# Reading a nanobody interface on an archaeal UPF0201 protein

The target is DRN26_01740, an archaeal UPF0201 protein, possibly represented here by a single domain. Its site is an exposed strand flanked by helices and loops, and the binder is a 114-residue nanobody.

Target sequence: MRVKIRVPLNPTEDEEKVKNAILNIFPDAVMRTEGEYIIAETNNLRTLKELLEKQRIRDTARDVLMTSIVGNHIVFKINKQVATVGRVNFSVTEGPLGDIEVDIEAEEGENVNEIINYIAPSTLPPGVEPRRLSDDELLEL

Starting binder: QVQLQESGGGLVQAGGSLRLSCAASGSISSIIAMGWYRQAPGKQREFVAISLEGKLDYAGSVKGRFTISRDNAKNTVYLQMNSLEPEDTAVYYCNVAARVFSYWGQGTQVTVSA

Backbone model:
Amino acid sequence: MRVKIRVPLNPTEDEEKVKNAILNIFPDAVMRTEGEYIIAETNNLRTLKELLEKQRIRDTARDVLMTSIVGNHIVFKINKQVATVGRVNFSVTEGPLGDIEVDIEAEEGENVNEIINYIAPSTLPPGVEPRRLSDDELLEL
Amino acid sequence: QVQLQESGGGLVQAGGSLRLSCAASGSISSIIAMGWYRQAPGKQREFVAISLEGKLDYAGSVKGRFTISRDNAKNTVYLQMNSLEPEDTAVYYCNVAARVFSYWGQGTQVTVSA
Repeated sequence: MRVKIRVPLNPTEDEEKVKNAILNIFPDAVMRTEGEYIIAETNNLRTLKELLEKQRIRDTARDVLMTSIVGNHIVFKINKQVATVGRVNFSVTEGPLGDIEVDIEAEEGENVNEIINYIAPSTLPPGVEPRRLSDDELLEL
Repeated sequence: QVQLQESGGGLVQAGGSLRLSCAASGSISSIIAMGWYRQAPGKQREFVAISLEGKLDYAGSVKGRFTISRDNAKNTVYLQMNSLEPEDTAVYYCNVAARVFSYWGQGTQVTVSA
């Protein structure tokens, strides 16, 4: 698979801090600044997988990824500010502002569902359907 | 299913003050980050202020004039803006992150007249 990452670099932001937000989640990403954006690329999802497990949000993240499938791509947004402290936080609303856009492309012979199963394996017993939990419900666990 | 509603914008003379509010629909009892961004017509969006895990950071142009705060009882995040300047004129957007999800508001207009 190929992972493409794009984040706006806003005029009052520290470029190195924004780059580090990407590296906290995609530590081997190759980055460049193009105009008002930092563009990054990687083929390694291991740290993302590990962060979702450590944060205990795998089942909710799985729901987000499954609803983020567009053709052979998985497209979602991560909160840039929270990423600066090494946490994955999903941005759920549209806005003109500066989230980290992640585009995971399944290449020939790959399946987006298998990519999601790698990133966010289900913690539920076989045959049990997950439901999407709110932040408040997750706090009660 | 959580939505943020910004309010408290409006027209104010230079040197004046406004307090922006960002109210969450639903129960968000554990905000880990809250921030404000702004965008003036024909300009790039810019970072204004952030509270992240209790650590505060402000854009240099607003430092000492703007303060982020929170009222947990009301699920509301505030931006107190003092000593406003015409250059502060913009649409202001809040961003609120709970443990898993974050949300953007729709924006509130602030206009500072000379």

Numbering runs sequentially along each chain, without an antibody scheme. The binder's CDR3 starts out paired with the target strand around Phe90, while CDR1 and CDR2 meet the helix carrying Gln81, Val82 and Val85.

Each mutation's effect is inferred by computation, so neither structures nor outcomes are measured. Every step mutates the best design so far, and only predicted improvements carry forward.

## Step 1: R99D

Is binding gained or reduced with R99D?

Prediction: Gained. In CDR3, Arg99 only brushes the target, including the like-charged Arg56 and Arg87. Asp99 forms a salt bridge with target Arg87 and a backbone hydrogen bond to target Asn89. A better charge match probably outweighs the binder's lost contacts with target Thr12. R99D is kept.

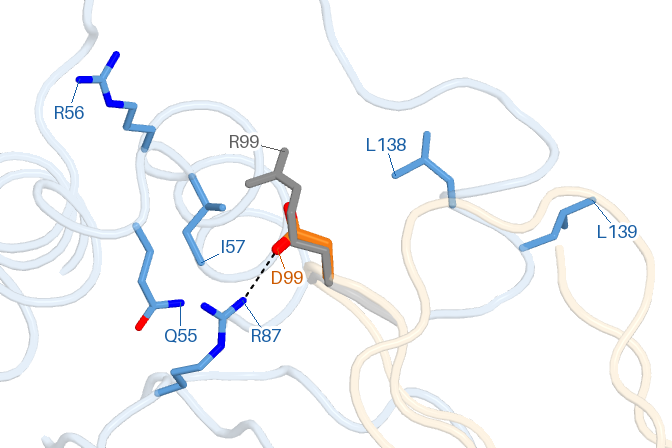
R99D with target residues in blue, including Arg56 and Arg87, the old side chain in gray and the new one in orange. In every panel, a dashed line is a polar contact in that particular model; only those that persist from model to model count as bonds in the text.

## Step 2: S102T

How does S102T affect the thermodynamic favourability of binding?

Prediction: It falls sharply. Like Ser102, Thr102 in CDR3 hydrogen-bonds to target Asn79, Asn89 and Phe90, but it loses the backbone pairing with target Val92. Binder Asp99 also loses its salt bridge. Threonine's branch next to the backbone may disturb the loop's fit.

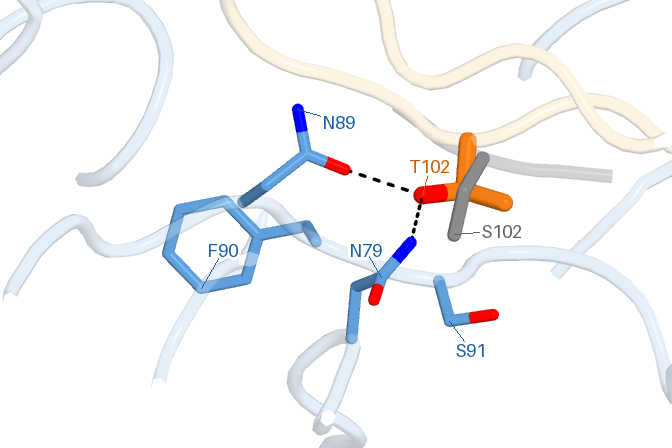
S102T with target Asn79, Asn89, Phe90 and Ser91.

## Step 3: A33S

If I introduce A33S, does binding go down?

Prediction: No, it holds about steady. Both Ala33 and Ser33 in CDR1 merely graze target Val82, and the added hydroxyl finds no target partner. Ala33 stays.

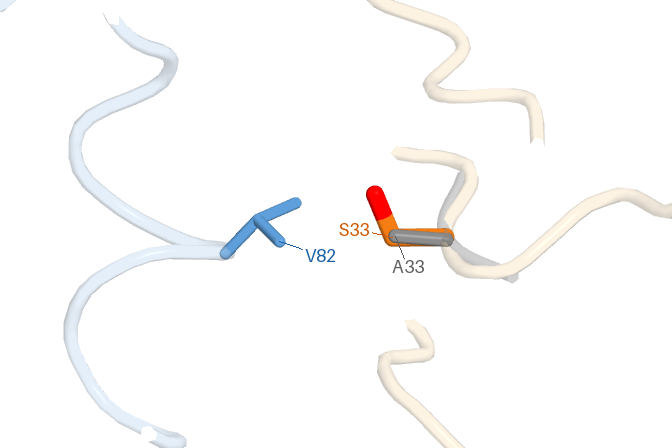
A33S with target Val82.

## Step 4: A97N

Could A97N give the binder a tighter hold on the target?

Prediction: No, a far looser hold. Ala97 in CDR3 lightly touches target Asn79, Val82 and Asn89. With asparagine, no reliable bound arrangement emerges, perhaps because there is little room here.

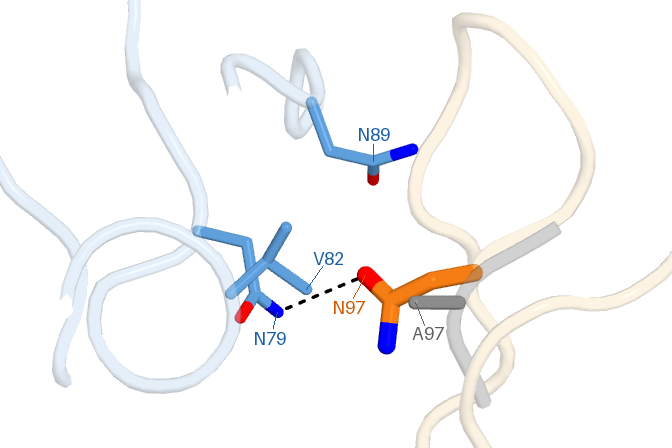
A97N with target Asn79, Val82 and Asn89.

## Step 5: S102N

Does S102N strengthen or weaken binding?

Prediction: It strengthens it. Asn102 gives up serine's bonds to target Asn79 and Val92, keeps those to Asn89 and Phe90, and adds side-chain hydrogen bonds to Ser91 and the Phe90 backbone. Its amide can both donate and accept, which probably suits this strand edge.

The binder also shifts, settling its Tyr37 against target Pro96 and Leu97 and its Glu53 against target Val85. S102N is kept alongside R99D.

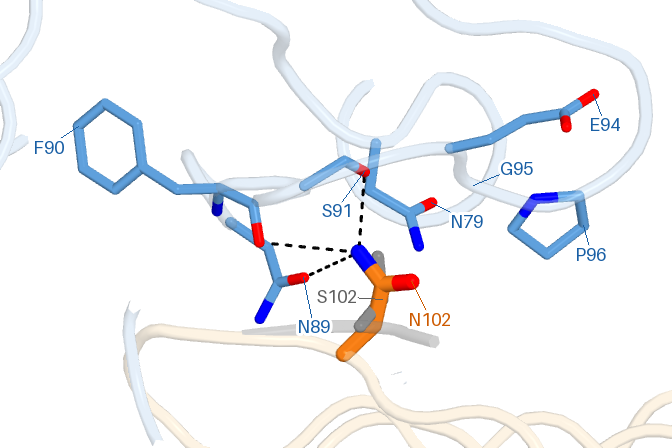
S102N with target Asn79, Asn89, Phe90 and Ser91.

## Step 6: A98Q

What does A98Q do to the favourability of binding?

Prediction: It goes down steeply. Ala98 and Gln98 make the same backbone hydrogen bond from CDR3 to target Asn89, so the contacts leave the loss unexplained.

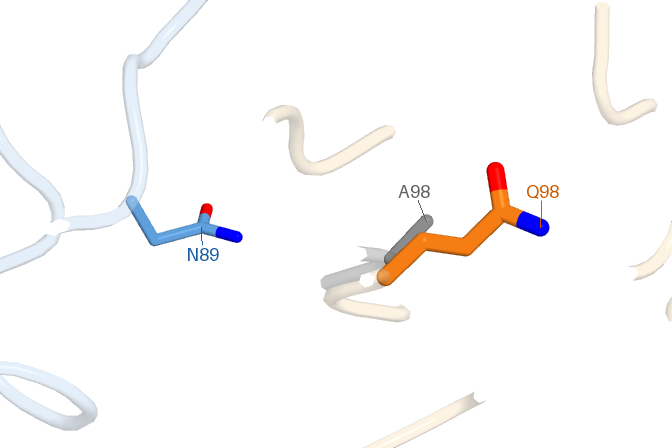
A98Q with target Asn89.

## Step 7: L52F

If I make L52F, does binding drop?

Prediction: Yes, by a lot. Leu52 in CDR2 rests on target Val85, and Phe52 reaches Gln81 as well. However, neighbouring binder Glu53 loses its contact with Val85 and its salt bridge with target Arg87. The ring may gain its contact by displacing a useful neighbour.

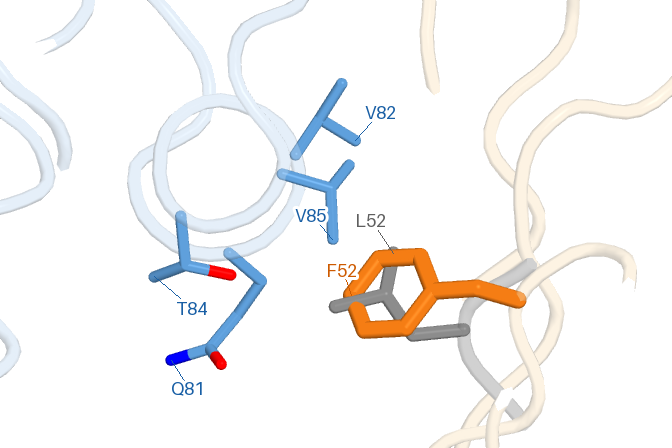
L52F with target Gln81, Val82, Thr84 and Val85.

## Step 8: N95Q

Could N95Q tighten the binder's grip?

Prediction: No, the grip is much looser. Asn95, at the base of CDR3, lies against target Pro96, whereas the longer Gln95 only skims target Asn79 and Gln81. Binder Tyr37 also leaves Pro96, and binder Trp104 loses its bond to the target Glu94 backbone. Contacts gained elsewhere apparently cannot compensate.

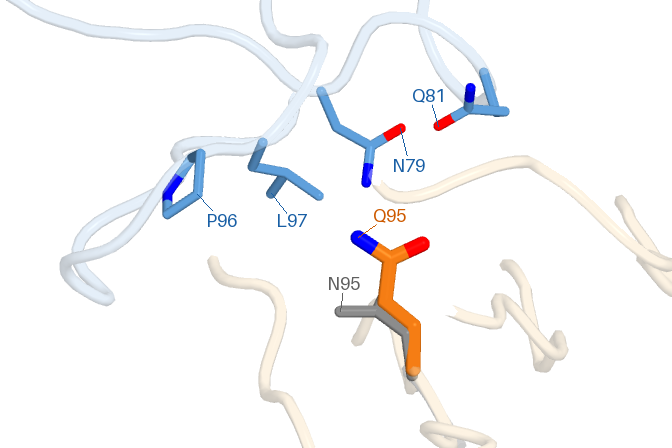
N95Q with target Asn79, Gln81, Pro96 and Leu97.

## Step 9: V100Y

Is binding gained or reduced with V100Y?

Prediction: Greatly reduced. Val100 in CDR3 nestles against target Ile57 and Thr60 while its backbone bonds to Asn89 and Phe90. Tyrosine yields no dependable complex, suggesting that a rigid ring fits poorly between helix and strand.

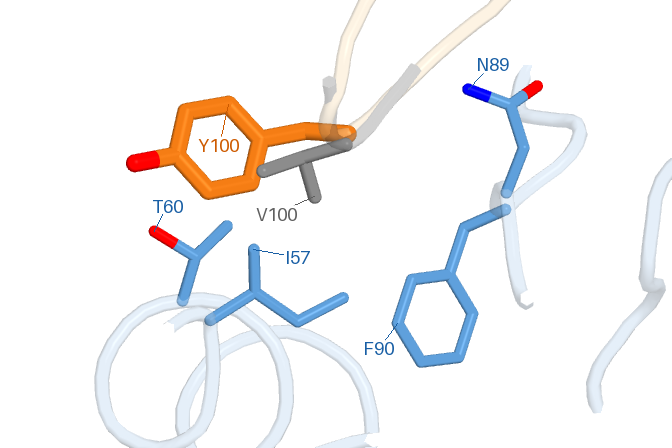
V100Y with target Ile57, Thr60, Asn89 and Phe90.

## Step 10: V100E

How is the favourability of binding affected by V100E?

Prediction: It is essentially unaffected. Glu100 preserves valine's packing against target Ile57 and Thr60 and the pairing with Phe90. It loses the backbone bond to target Asn89 but gains a hydrogen bond to Thr60, plausibly an even trade. Val100 stays.

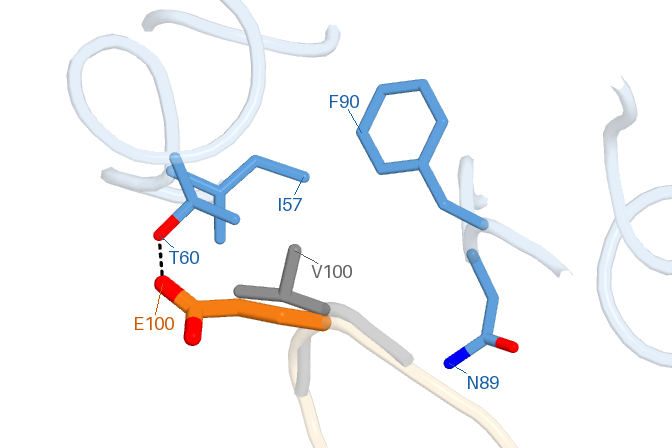
V100E with target Ile57, Thr60, Asn89 and Phe90.

## Step 11: V100L

If I introduce V100L, does binding go down?

Prediction: Yes, it drops steeply. Leu100 retains target Thr60 and Phe90 but loses Ile57 and Asn89, and binder Phe101 comes away from Thr60. Since glutamate is tolerated, shape seems to matter more here than hydrophobicity.

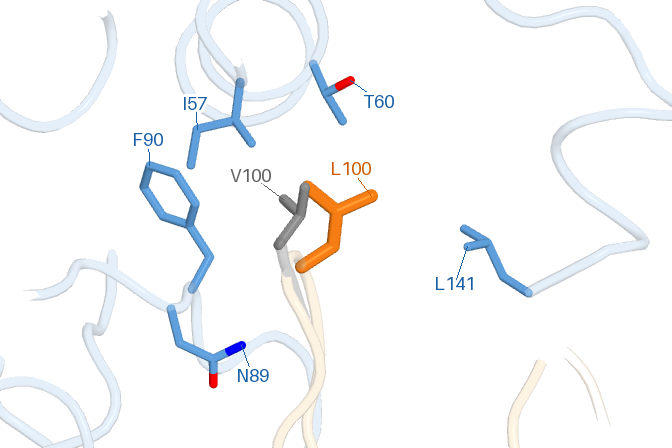
V100L with target Ile57, Thr60, Asn89 and Phe90.

## Step 12: N102R

Could N102R give the binder a firmer hold?

Prediction: No, a far weaker one. Arg102 bonds to the target Thr93 backbone and forms a salt bridge with the target's own Asp99, but abandons asparagine's bonds to Asn89, Phe90 and Ser91. Binder Asp57 also loses its salt bridge with target Lys17. Arginine is probably too long to serve the strand edge.

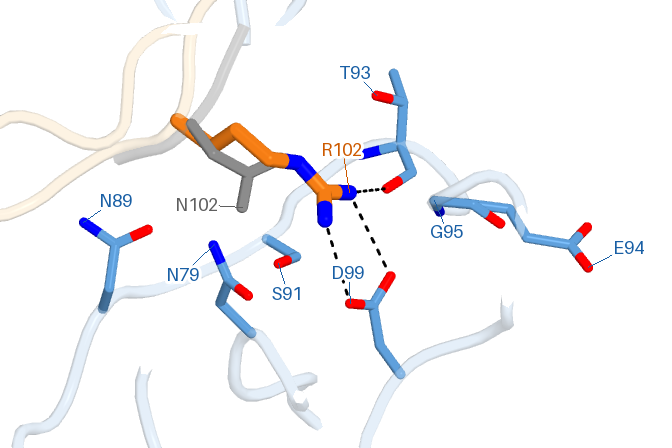
N102R with target Asn89, Ser91, Thr93 and Asp99.

## Step 13: N95D

Is binding improved or reduced with N95D?

Prediction: Strongly reduced. Asp95 loses asparagine's contact with target Pro96 and finds no stable replacement, while binder Asn102 loses bonds to target Asn89 and Phe90. Taken with N95Q, this suggests that both the length and the neutral amide of asparagine matter.

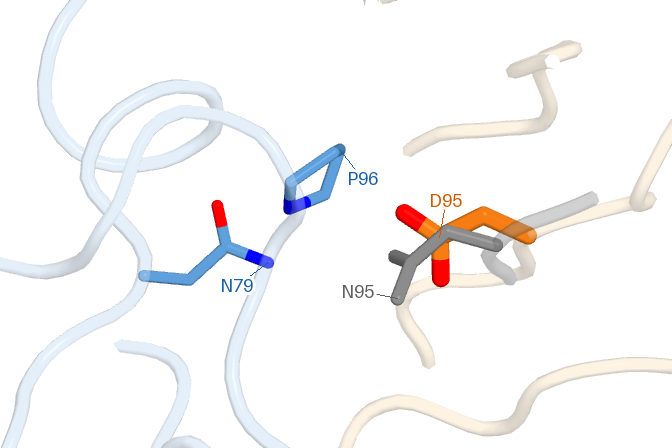
N95D with target Asn79 and Pro96.

## Step 14: I32T

How does the favourability of binding respond to I32T?

Prediction: It goes down. Ile32 in CDR1 leans on target Val82 and Arg87. Thr32 keeps Val82 and hydrogen-bonds to Arg87 instead, while binder Ala98 loses its bond to target Asn89. The larger nonpolar surface may be worth more than the new bond.

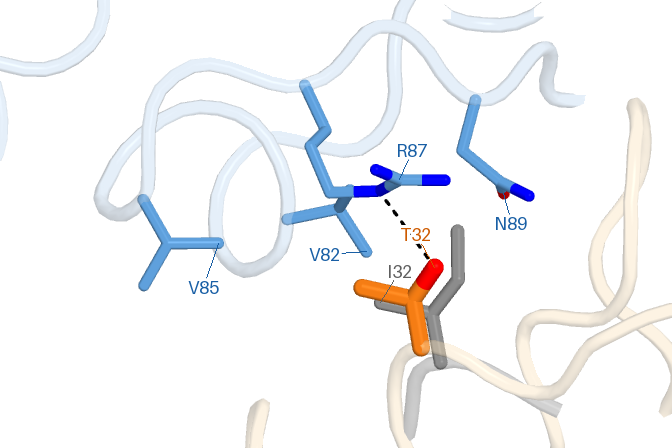
I32T with target Val82, Val85, Arg87 and Asn89.

## Step 15: D57Q

If I make D57Q, does binding weaken?

Prediction: Yes, it drops. Asp57 in CDR2 forms a salt bridge with target Lys17, which neutral Gln57 scarcely reaches. The missing charge pair is the likely cause.

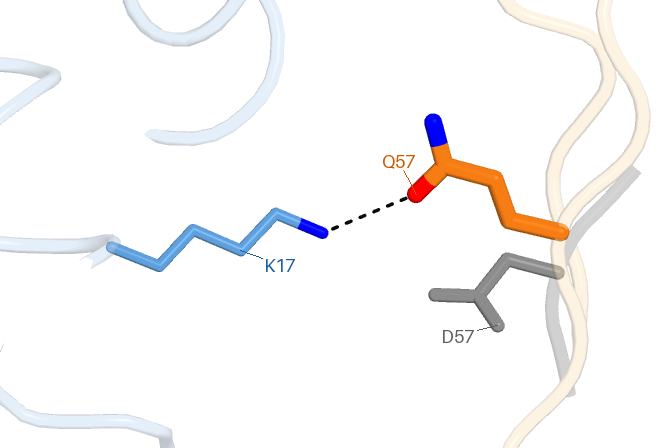
D57Q with target Lys17.

## Step 16: A97N

Could A97N tighten the hold now that the binder carries Asn102?

Prediction: No, the hold is far looser. Ala97 still sits lightly against target Asn79, Val82 and Asn89, and asparagine again leaves no credible complex. The earlier shift seems to have opened no extra room.

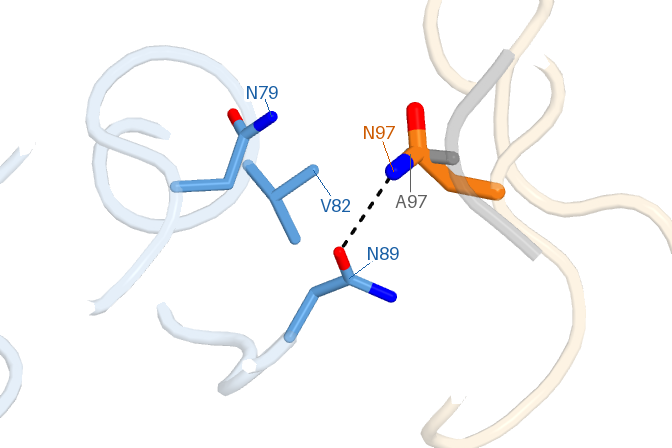
A97N with target Asn79, Val82 and Asn89.

## Step 17: A97Y

Is binding gained or reduced with A97Y?

Prediction: Greatly reduced. Tyrosine replaces alanine's light contacts and, like asparagine, gives no trustworthy placement on the target. A residue that touches little may still need to be small.

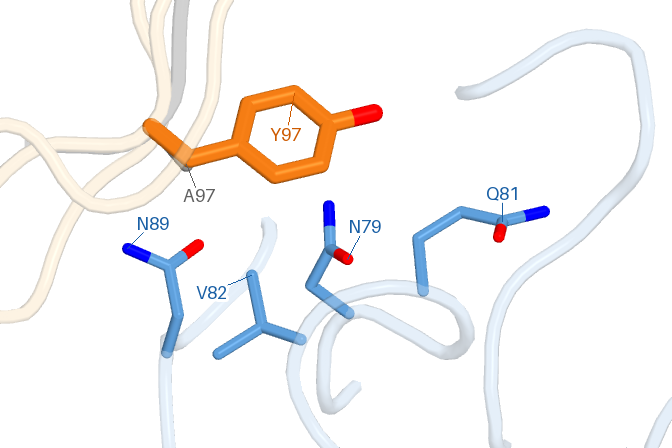
A97Y with target Asn79, Gln81, Val82 and Asn89.

## Step 18: D99G

How is the thermodynamic favourability of binding affected by D99G?

Prediction: It falls sharply. In the best design so far, binder Asp99 no longer bridges to target Arg87 and only brushes Gln55, Ile57, Val88 and Asn89. Yet glycine produces no reliable complex. Those faint contacts cannot explain the loss, though glycine may make CDR3 too flexible.

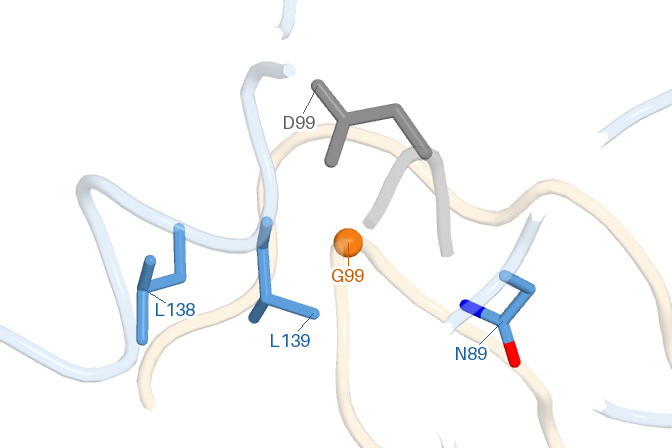
D99G with target Asn89, Leu138 and Leu139.

## The resulting design

The best design overall comes from step 5 and carries R99D and S102N. It is predicted to bind far better than the start, with a confidently modelled interface.

Final binder: QVQLQESGGGLVQAGGSLRLSCAASGSISSIIAMGWYRQAPGKQREFVAISLEGKLDYAGSVKGRFTISRDNAKNTVYLQMNSLEPEDTAVYYCNVAADVFNYWGQGTQVTVSA

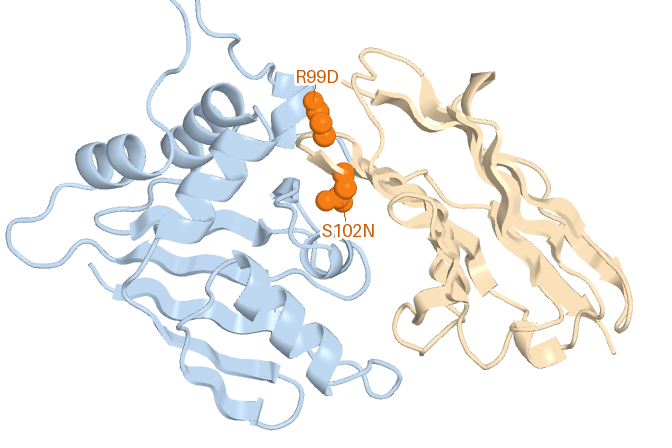
The final complex, with the target in pale blue, the binder in pale orange and the side chains that differ from the start as orange spheres.

## What this target wants from a binder

The predictions favor a CDR3 that lies along the target strand from Asn89 to Ser91. Binder position 102 does best with asparagine's short amide. Position 100 takes valine or glutamate against target Ile57 and Thr60. Binder Phe101, never varied here, covers target Thr60, Val64, Phe90 and Val92. Around these, the predictions favor small alanines at 97 and 98, aspartate at 99, and Asn95 against target Pro96.

Beyond CDR3, they favor aliphatic Ile32 and Leu52 against target Val82 and Val85, and an acidic residue at 57 facing target Lys17. Binder Glu53 pairs with target Arg87, while framework Tyr37 and Trp104 rest on the target's Pro96 loop.

They disfavor larger side chains at binder positions 52, 97 and 98, glutamine or aspartate at 95, glycine at 99, leucine or tyrosine at 100, and threonine or arginine at 102. A new contact seldom appears to pay when it costs the binder its existing fit.